Student: The target is a KfrA N-terminal DNA-binding domain-containing protein from Shewanella.

Target sequence: MSPLEQVLSAAKKISDEGRTPSLALVKTKLGTSIPMPILIQGLQQFKSMSADDIKQLSADCSVQAVEDAPKQSLMAQQAYAITRLEQELSELRTEFGLLKQQLIKLEKQCNNSEG

Starting minibinder sequence: SNMKRALLAAAANRISGMASELARYLPAAGASDRTIEYYFKFLLEDDIEDILEEARERGIPVSEREARNLVKSVFRRAMKEEGVSPKVIRAVLN

Predicted complex (target, then binder):
């Protein structure tokens, strides 16, 4: 289980116990082996999830929904902006020759008019 | 009251440790000022909620303003001691 998935699971358990998950509580549950930024990313992700998403975490045995979330959080640590990861996932880097033009287009589509 | 002061003092110690650890870790990992600001703003709200929840569980009246002021003062001290730039500190606390 990835560190981020461990954070999400711990936050869910704390929430199921009727307490508001906090960084201190998650840190206590997981110990000192998980770096602080990952703890924060996982907790931030948990707090952004809807009640339905959180139920899926429990009901699905956390097979698909949980595994999806951890991989995107790693990229957020470095270049912590909006939706740049989605653009990277779409293989934007493989088209270096068109990258500048596509980047401008993507920014327009996302209302980022840095052209 | 004495119970309120004890709760807030324990919270301040806990929060100080986490803030100092984060203030050391993020620059060492090469985080930009914006990344540092993001993590601290998240931690700020997380710590405020943690204080209010603990106070509620113990039946101790703590307002959101009191909790926020406490966390802000702890964050300012911890970030300053660990060498976070005044610009970032200002951005987090405002």
């Amino acid at each position: 289980m990835s560190p981020l998935e461990q954070v999400l699971s711990a936050a869910k358990k704390i929430s199921d116990e009727g307490r508001t998950p906090s960084l201190a509580l998650v840190k206590t549950k997981l110990g000192t082996s998980i770096p602080m930024p990952i703890l924060i990313q996982g907790l931030q992700q948990f707090k952004s999830m809807s009640a339905d998403d959180i139920k899926q975490l429990s009901a699905d045995c956390s097979v698909q929904a949980v595994e999806d979330a951890p991989k995107q959080s790693l990229m957020a640590q470095q270049a912590y902006a909006i939706t740049r990861l989605e653009q990277e996932l779409s293989e934007l880097r493989t088209e270096f020759g068109l990258l500048k033009q596509q980047l401008i287009k993507l920014e327009k589509q996302c209302n980022n008019s840095e052209g | 009251s004495n119970m309120k002061r004890a709760l807030l003092a324990a919270a301040a110690n806990r929060i100080s440790g986490m803030a100092s650890e984060l203030a050391r870790y993020l620059p060492a990992a090469g985080a930009s000022d914006r990344t540092i600001e993001y993590y601290f703003k998240f931690l700020l709200e997380d710590d405020i909620e943690d204080i209010l929840e603990e106070a509620r569980e113990r039946g101790i009246p703590v307002s959101e303003r009191e909790a926020r002021n406490l966390v802000k003062s702890v964050f300012r001290r911890a970030m300053k001691e660990e060498g976070v730039s005044p610009k970032v500190i200002r951005a987090v606390l405002n």

Tutor: All structures and shifts in binding here are computed, and no measurement confirms them.

Student: Is D46E likely to make the binder stickier toward the target?

Tutor: No, it is predicted to be less sticky. Asp46, on the binder's second helix, rests against target Ser22 and Leu23, hydrogen-bonds to the Leu23 backbone and forms a salt bridge with Lys47. The variant has no reliable pose. Glutamate keeps the charge, so its extra length may be the problem.

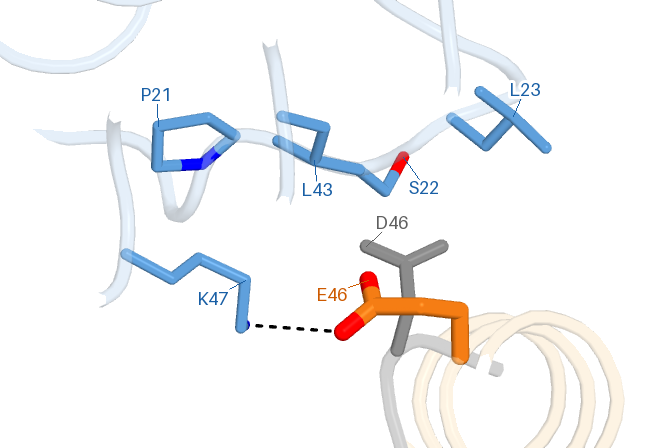
D46E near target Ser22, Leu23 and Lys47, with the old side chain gray, the new one orange and target residues blue. Dashes in these pictures mark polar contacts in a single prediction; the description keeps to bonds found in a majority of the models.

Student: Would you expect D46S to destabilise the complex?

Tutor: Yes, destabilisation is predicted, and the binder's placement becomes uncertain. Serine is neutral and shorter, so it probably cannot replace aspartate's combination of salt bridge and backbone bond.

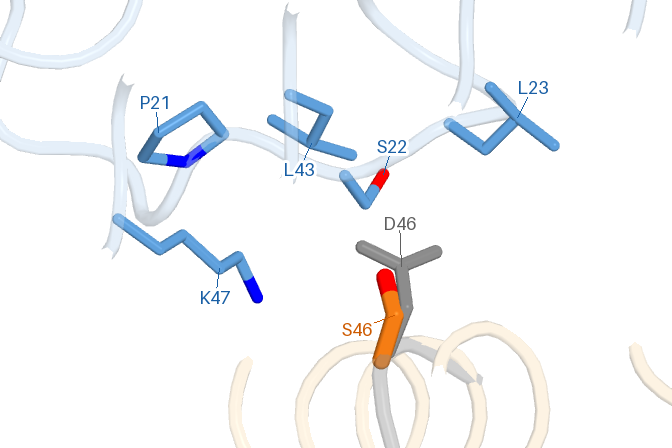
D46S on the earlier pose, near target Ser22, Leu23 and Lys47.

Student: Does Y39R weaken or strengthen the association?

Tutor: It weakens the predicted association. Binder Tyr39, on helix 2, lies against target Pro37 and Ile40 and hydrogen-bonds to Gln41. No dependable pose emerges with arginine, whose flexible, charged chain may cover that nonpolar patch poorly.

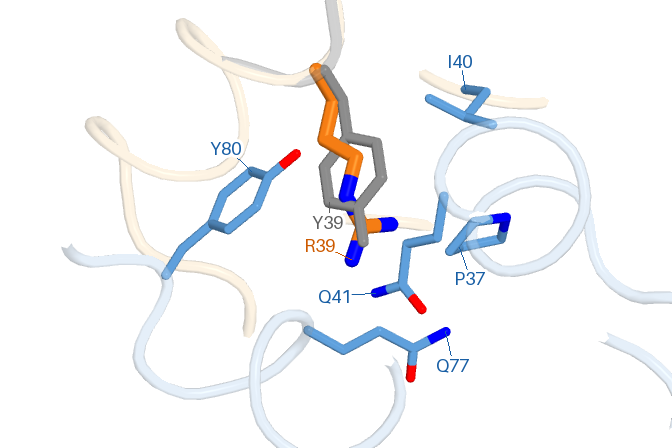
Y39R on the earlier pose, near target Pro37, Ile40 and Gln41.

Student: Is E21D+Y38N likely to make the binder stickier?

Tutor: No, it is modelled as less sticky, with an uncertain pose. Glu21, on binder helix 1, pairs with target Lys27 and touches Met36. Tyr38, on binder helix 2, touches and hydrogen-bonds to target Gln44. The shorter replacements may fail to reach, but their effects cannot be separated.

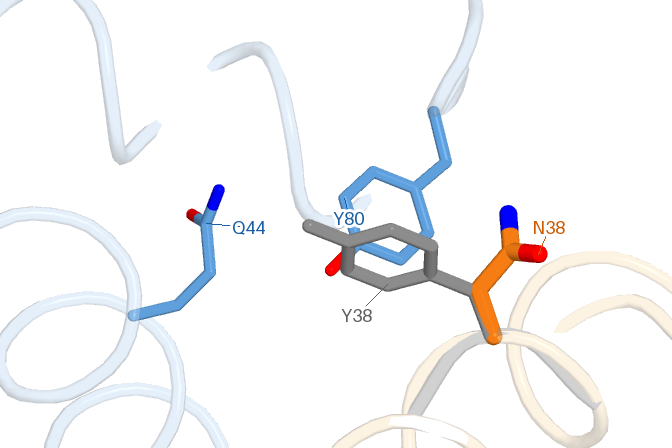
Y38N on the earlier pose, near target Gln44 and Tyr80.

Student: Would you expect L22G to destabilise the complex?

Tutor: Yes, computed stability falls, and no clear pose remains. Leu22, on binder helix 1, sits against target Met36 and Ile40. Glycine removes that hydrophobic side chain and may also loosen the helix.

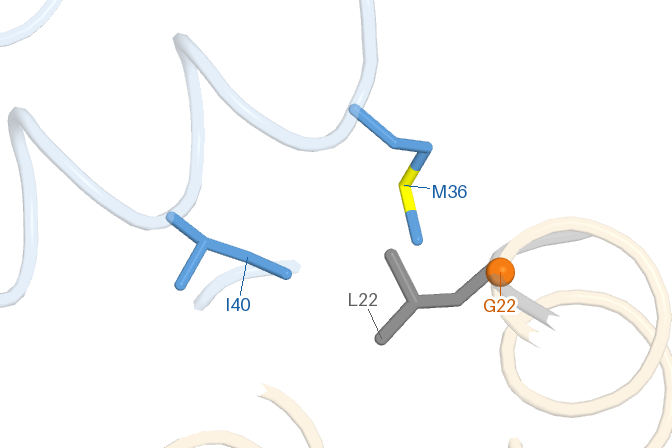
L22G on the earlier pose, near target Met36 and Ile40.

Student: Does L22F weaken or strengthen the association?

Tutor: It is predicted to weaken it, again without a trustworthy pose. Phenylalanine is hydrophobic too, so I infer that this site also selects for size and shape.

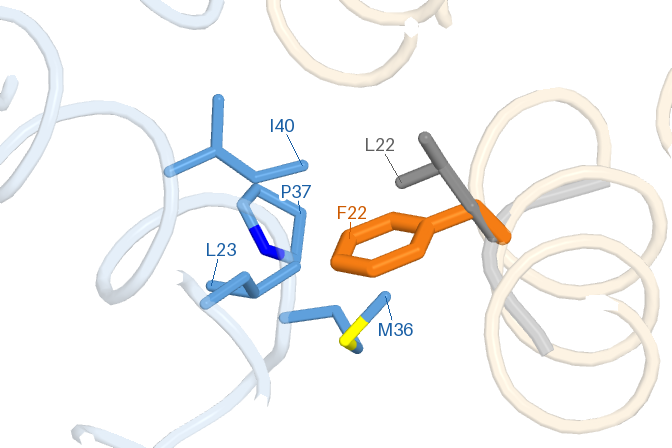
L22F on the earlier pose, near target Met36, Pro37 and Ile40.

Student: Is Y25Q likely to make the binder stickier?

Tutor: Yes, it is predicted to be far stickier and becomes the baseline. Tyr25, on binder helix 1, leans on target Pro35 and Pro37. Glutamine keeps both contacts and adds a hydrogen bond to the Met36 backbone between them, a plausible source of the gain. The pose also moves: binder Met18 gains target Lys27, while binder Phe42 takes over from binder Leu43 against target Leu23.

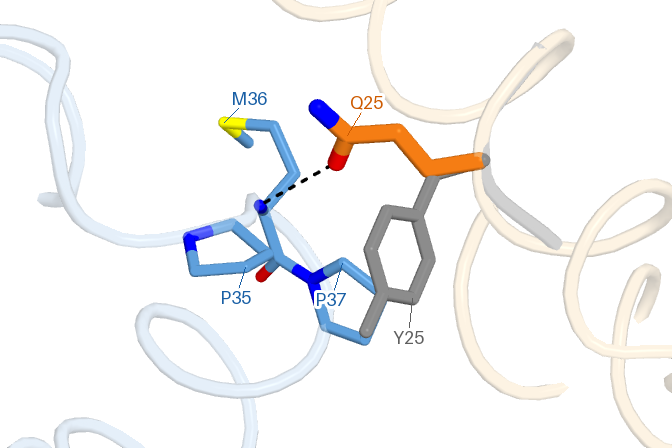
Y25Q near target Pro35, Met36 and Pro37, with the old binder overlaid on the new pose.

Student: Would you expect Y39S to destabilise this complex?

Tutor: Yes, the modelled complex is less stable. Serine loses target Pro37 and only grazes Ile40, and as the binder shifts, its Tyr38 loses target Gln44. Together with Y39R, this suggests the ring's broad surface matters.

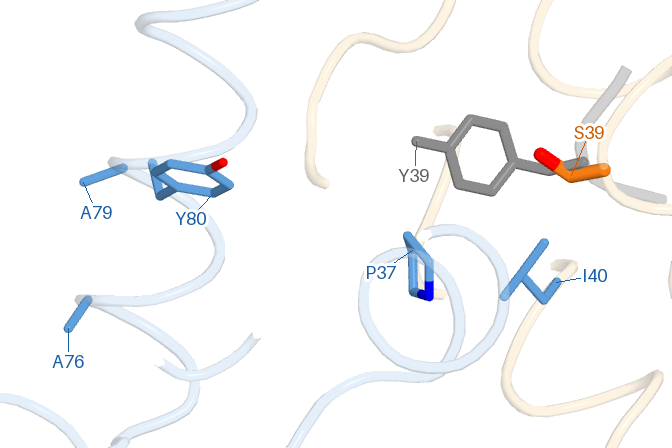
Y39S near target Pro37 and Ile40.

Student: Does L43Y+E49D weaken or strengthen the association?

Tutor: It greatly weakens the computed association, leaving the pose unresolved. On helix 2, binder Leu43 only brushes target Leu23, Met36 and Ile40, while binder Glu49 forms a salt bridge with target Lys47. Tyrosine might crowd the interface, aspartate might fall short of the lysine, or both.

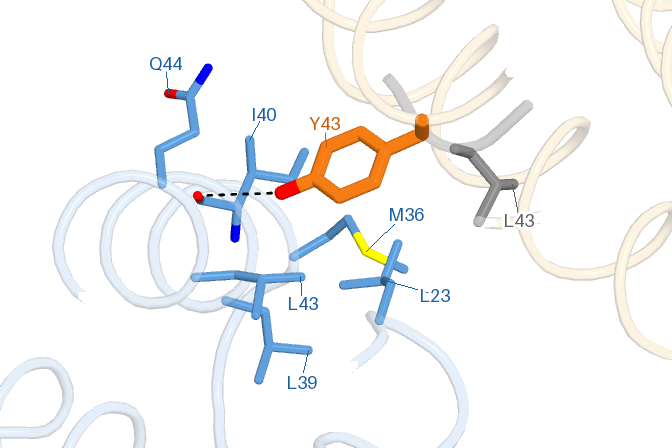
Binder L43Y near target Leu23, Met36 and Ile40.

Student: Is M18I likely to make the binder stickier?

Tutor: No, it is expected to be far less sticky. Met18, on binder helix 1, spans target Leu23, Ala24, Lys27 and Met36. The variant cannot be placed reliably, perhaps because branched isoleucine lacks methionine's reach and flexibility.

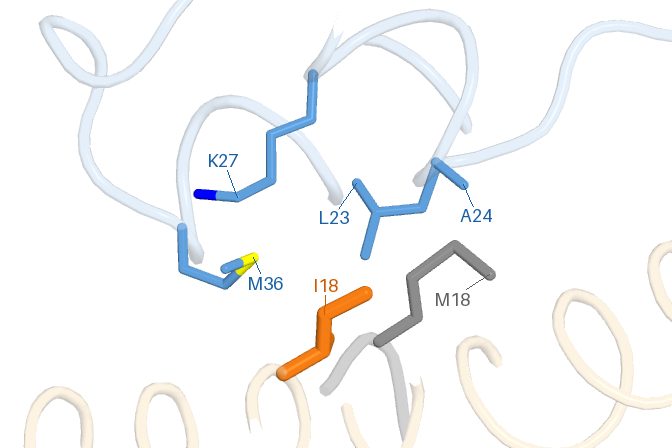
M18I near target Leu23, Ala24, Lys27 and Met36.

Student: Would you expect Q25Y+L70F to destabilise the complex?

Tutor: Yes, predicted stability drops. Tyrosine keeps both target prolines but loses the Met36 backbone bond. In the altered pose, binder Arg14 and Tyr38 no longer rest against target Ala24 and Gln44, respectively. Position 70, on binder helix 3, has no consistent target contact with either side chain. The reversion is the likelier cause, given Y25Q alone, though L70F may contribute.

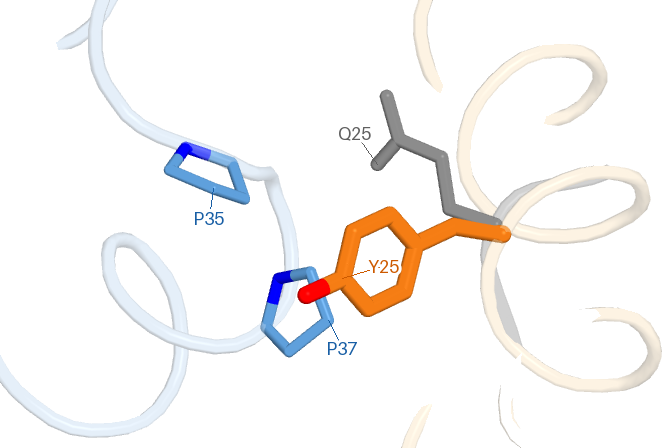
Q25Y near target Pro35 and Pro37, with the old binder overlaid on the new pose.

Student: Does E57D weaken or strengthen the association?

Tutor: Neither appreciably, by prediction, so the baseline stays. Binder Glu57, on helix 2, has a salt bridge with target Arg19 that aspartate loses. The binder resettles and its Glu53 gains a hydrogen bond to target Thr20, which may compensate.

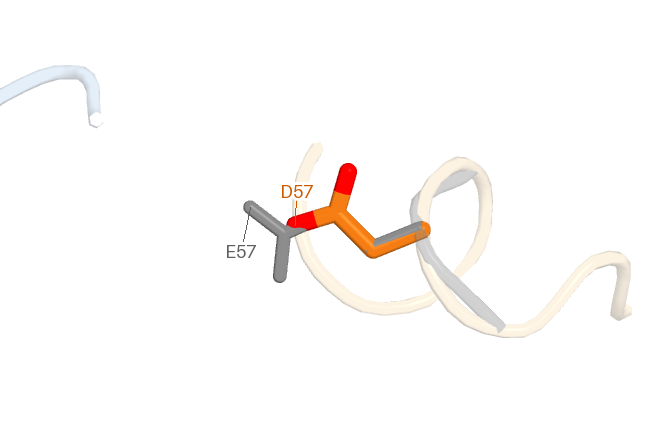
E57D, with the old binder overlaid on the new pose and no target residue close enough to draw.

Student: Is E21H+D46N likely to make the binder stickier?

Tutor: No, it is predicted to be far less sticky, with no convincing pose. The changes remove the negative charges facing target Lys27 and Lys47. Losing those salt bridges could explain the result, though neither change is isolated.

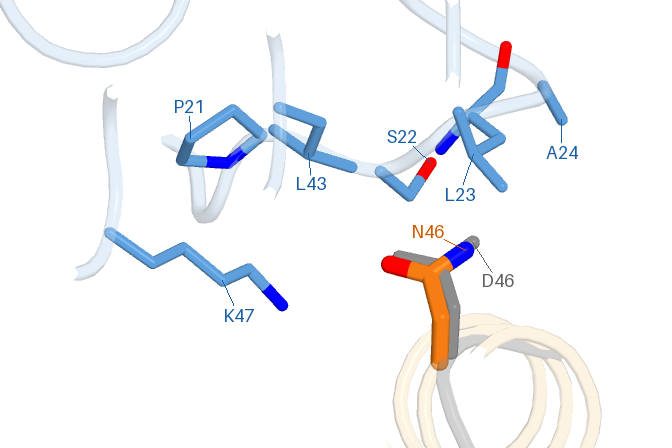
D46N on the earlier pose, near target Ser22, Leu23 and Lys47.

Student: Would you expect Q25N to destabilise the complex?

Tutor: Yes, a large destabilisation is predicted. Asparagine keeps target Pro37 but loses Pro35 and the Met36 backbone bond. It carries the same amide on a chain one carbon shorter, so reach seems decisive.

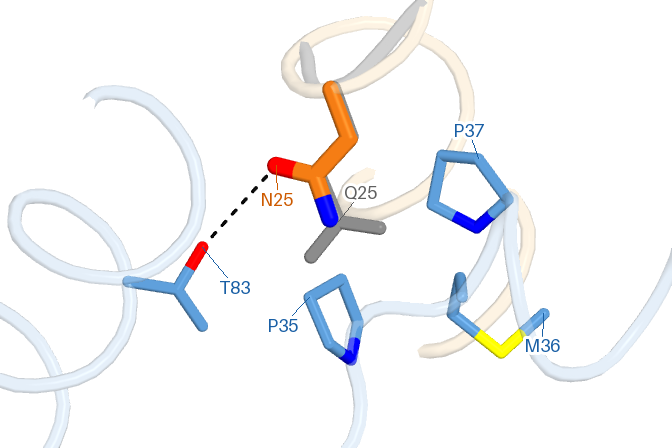
Q25N near target Pro35, Met36 and Pro37, with the old binder overlaid on the new pose.

Student: Does Q25S weaken or strengthen the association?

Tutor: It sharply weakens the modelled association. Serine likewise retains only target Pro37. The pose adjusts and binder Leu43 meets target Met36, apparently too little to replace glutamine's contacts.

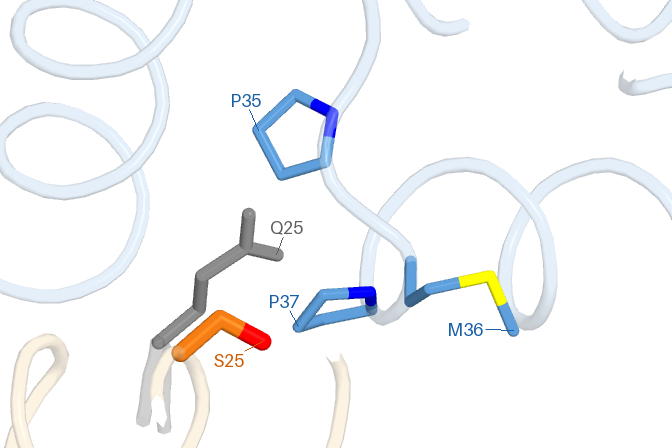
Q25S near target Pro35, Met36 and Pro37.

Student: Is L43A+E53N likely to make the binder stickier?

Tutor: Yes, it is predicted to be stickier, and both helix 2 changes join the baseline. Binder Ala43 still skims target Leu23 and Ile40, though no longer Met36, and binder position 53 grazes target Thr20 before and after. The pose moves, and binder Phe42 loses target Leu23. These contacts do not explain the gain, and neither change can be credited alone.

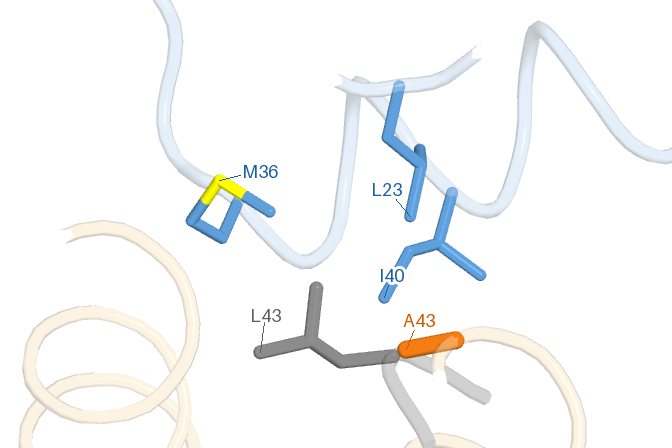
Binder L43A near target Leu23, Met36 and Ile40.

Student: Would you expect Y38E to destabilise the complex?

Tutor: No, computed stability stays about the same, and the baseline keeps Tyr38. Glutamate gives up the packing and hydrogen bond with target Gln44 and finds no lasting partner, suggesting those contacts contribute little here.

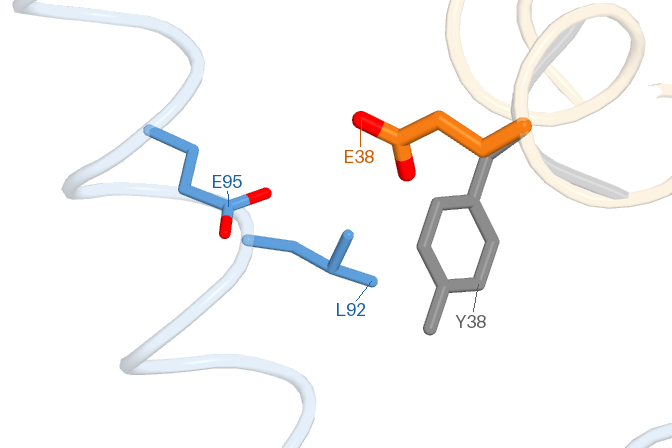
Y38E near target Leu92 and Glu95, with the old binder overlaid on the new pose.

Student: Does L22K weaken or strengthen the association?

Tutor: It is predicted to weaken it greatly, and the pose becomes unreliable. Binder Leu22 now nestles against target Met36, Pro37 and Ile40. Burying lysine's charge among these nonpolar residues is probably costly.

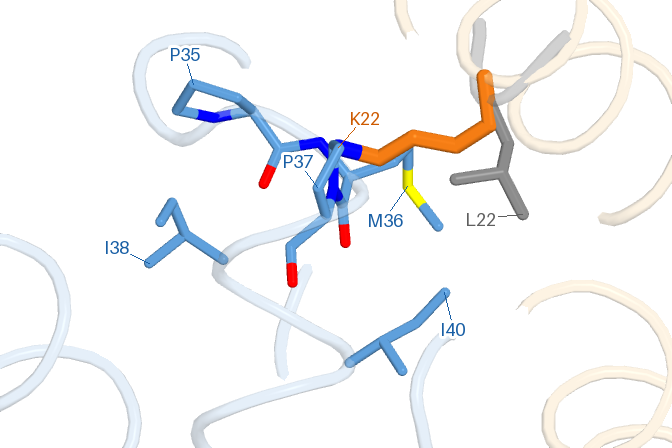
L22K on the earlier pose, near target Met36, Pro37 and Ile40.

Student: Is D50W likely to make the binder stickier?

Tutor: Yes, it is modelled as stickier and becomes the baseline. Asp50, on binder helix 2, touches and hydrogen-bonds to target Ser22. Tryptophan gives up that bond but covers both Ser22 and Ala24. Binder Arg14 also gains hydrogen bonds to target Thr28 and the Ala24 backbone, and binder Glu54 forms a salt bridge with target Arg19. The wider coverage and new polar contacts may outweigh the lost bond.

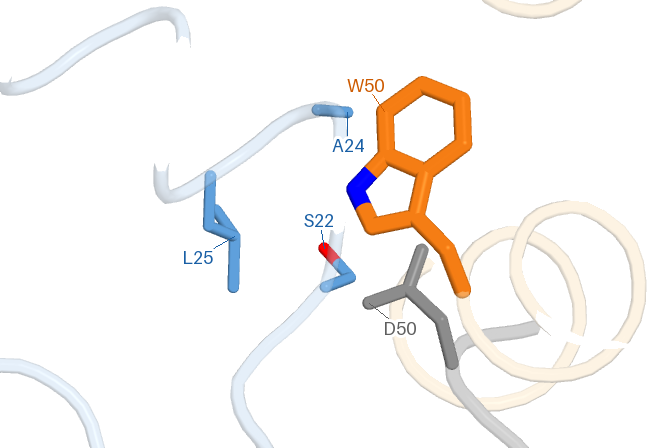
D50W near target Ser22, Ala24 and Leu25.

Student: Which design is best overall?

Tutor: The one carrying Y25Q+L43A+E53N+D50W. It is predicted to bind far better than the start, with a confidently modelled interface.

Final sequence: SNMKRALLAAAANRISGMASELARQLPAAGASDRTIEYYFKFALEDDIEWILNEARERGIPVSEREARNLVKSVFRRAMKEEGVSPKVIRAVLN

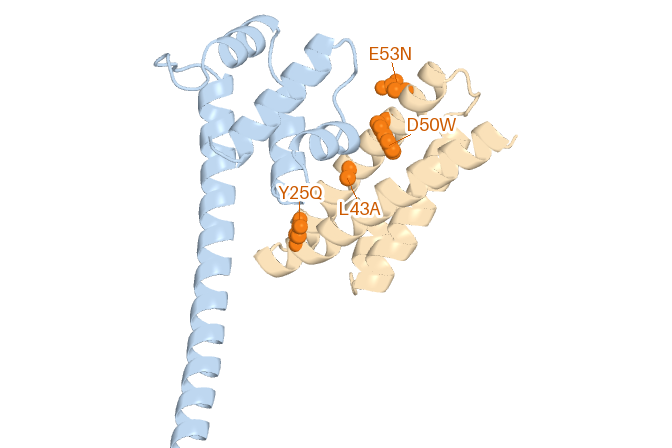
The whole final complex, with the target pale blue, the binder pale orange and side chains that differ from the start as orange spheres.

Student: What does this target want from a binder?

Tutor: The predictions favor well-fitted nonpolar side chains over target Leu23, Met36, Pro37 and Ile40, supplied by the binder's flexible Met18, medium-sized Leu22 and aromatic Tyr39. Binder Phe42 sits there too, though no variant tests it. They strongly favor glutamine at binder position 25, long enough to touch both prolines and bond to the backbone between them. Around that core, they favor binder Asp46 at the target's Leu23 backbone and Lys47, and tryptophan at binder position 50. Support for binder Glu21 and Glu49 opposite the lysines, and for binder Ala43 with Asn53, comes only from paired changes.

Binder positions 38 and 57 appear more forgiving. The predictions argue against isoleucine at 18; glycine, an aromatic ring or a positive charge at 22; tyrosine or short side chains at 25; losing the ring at 39; and assuming that glutamate can stand in for aspartate at 46.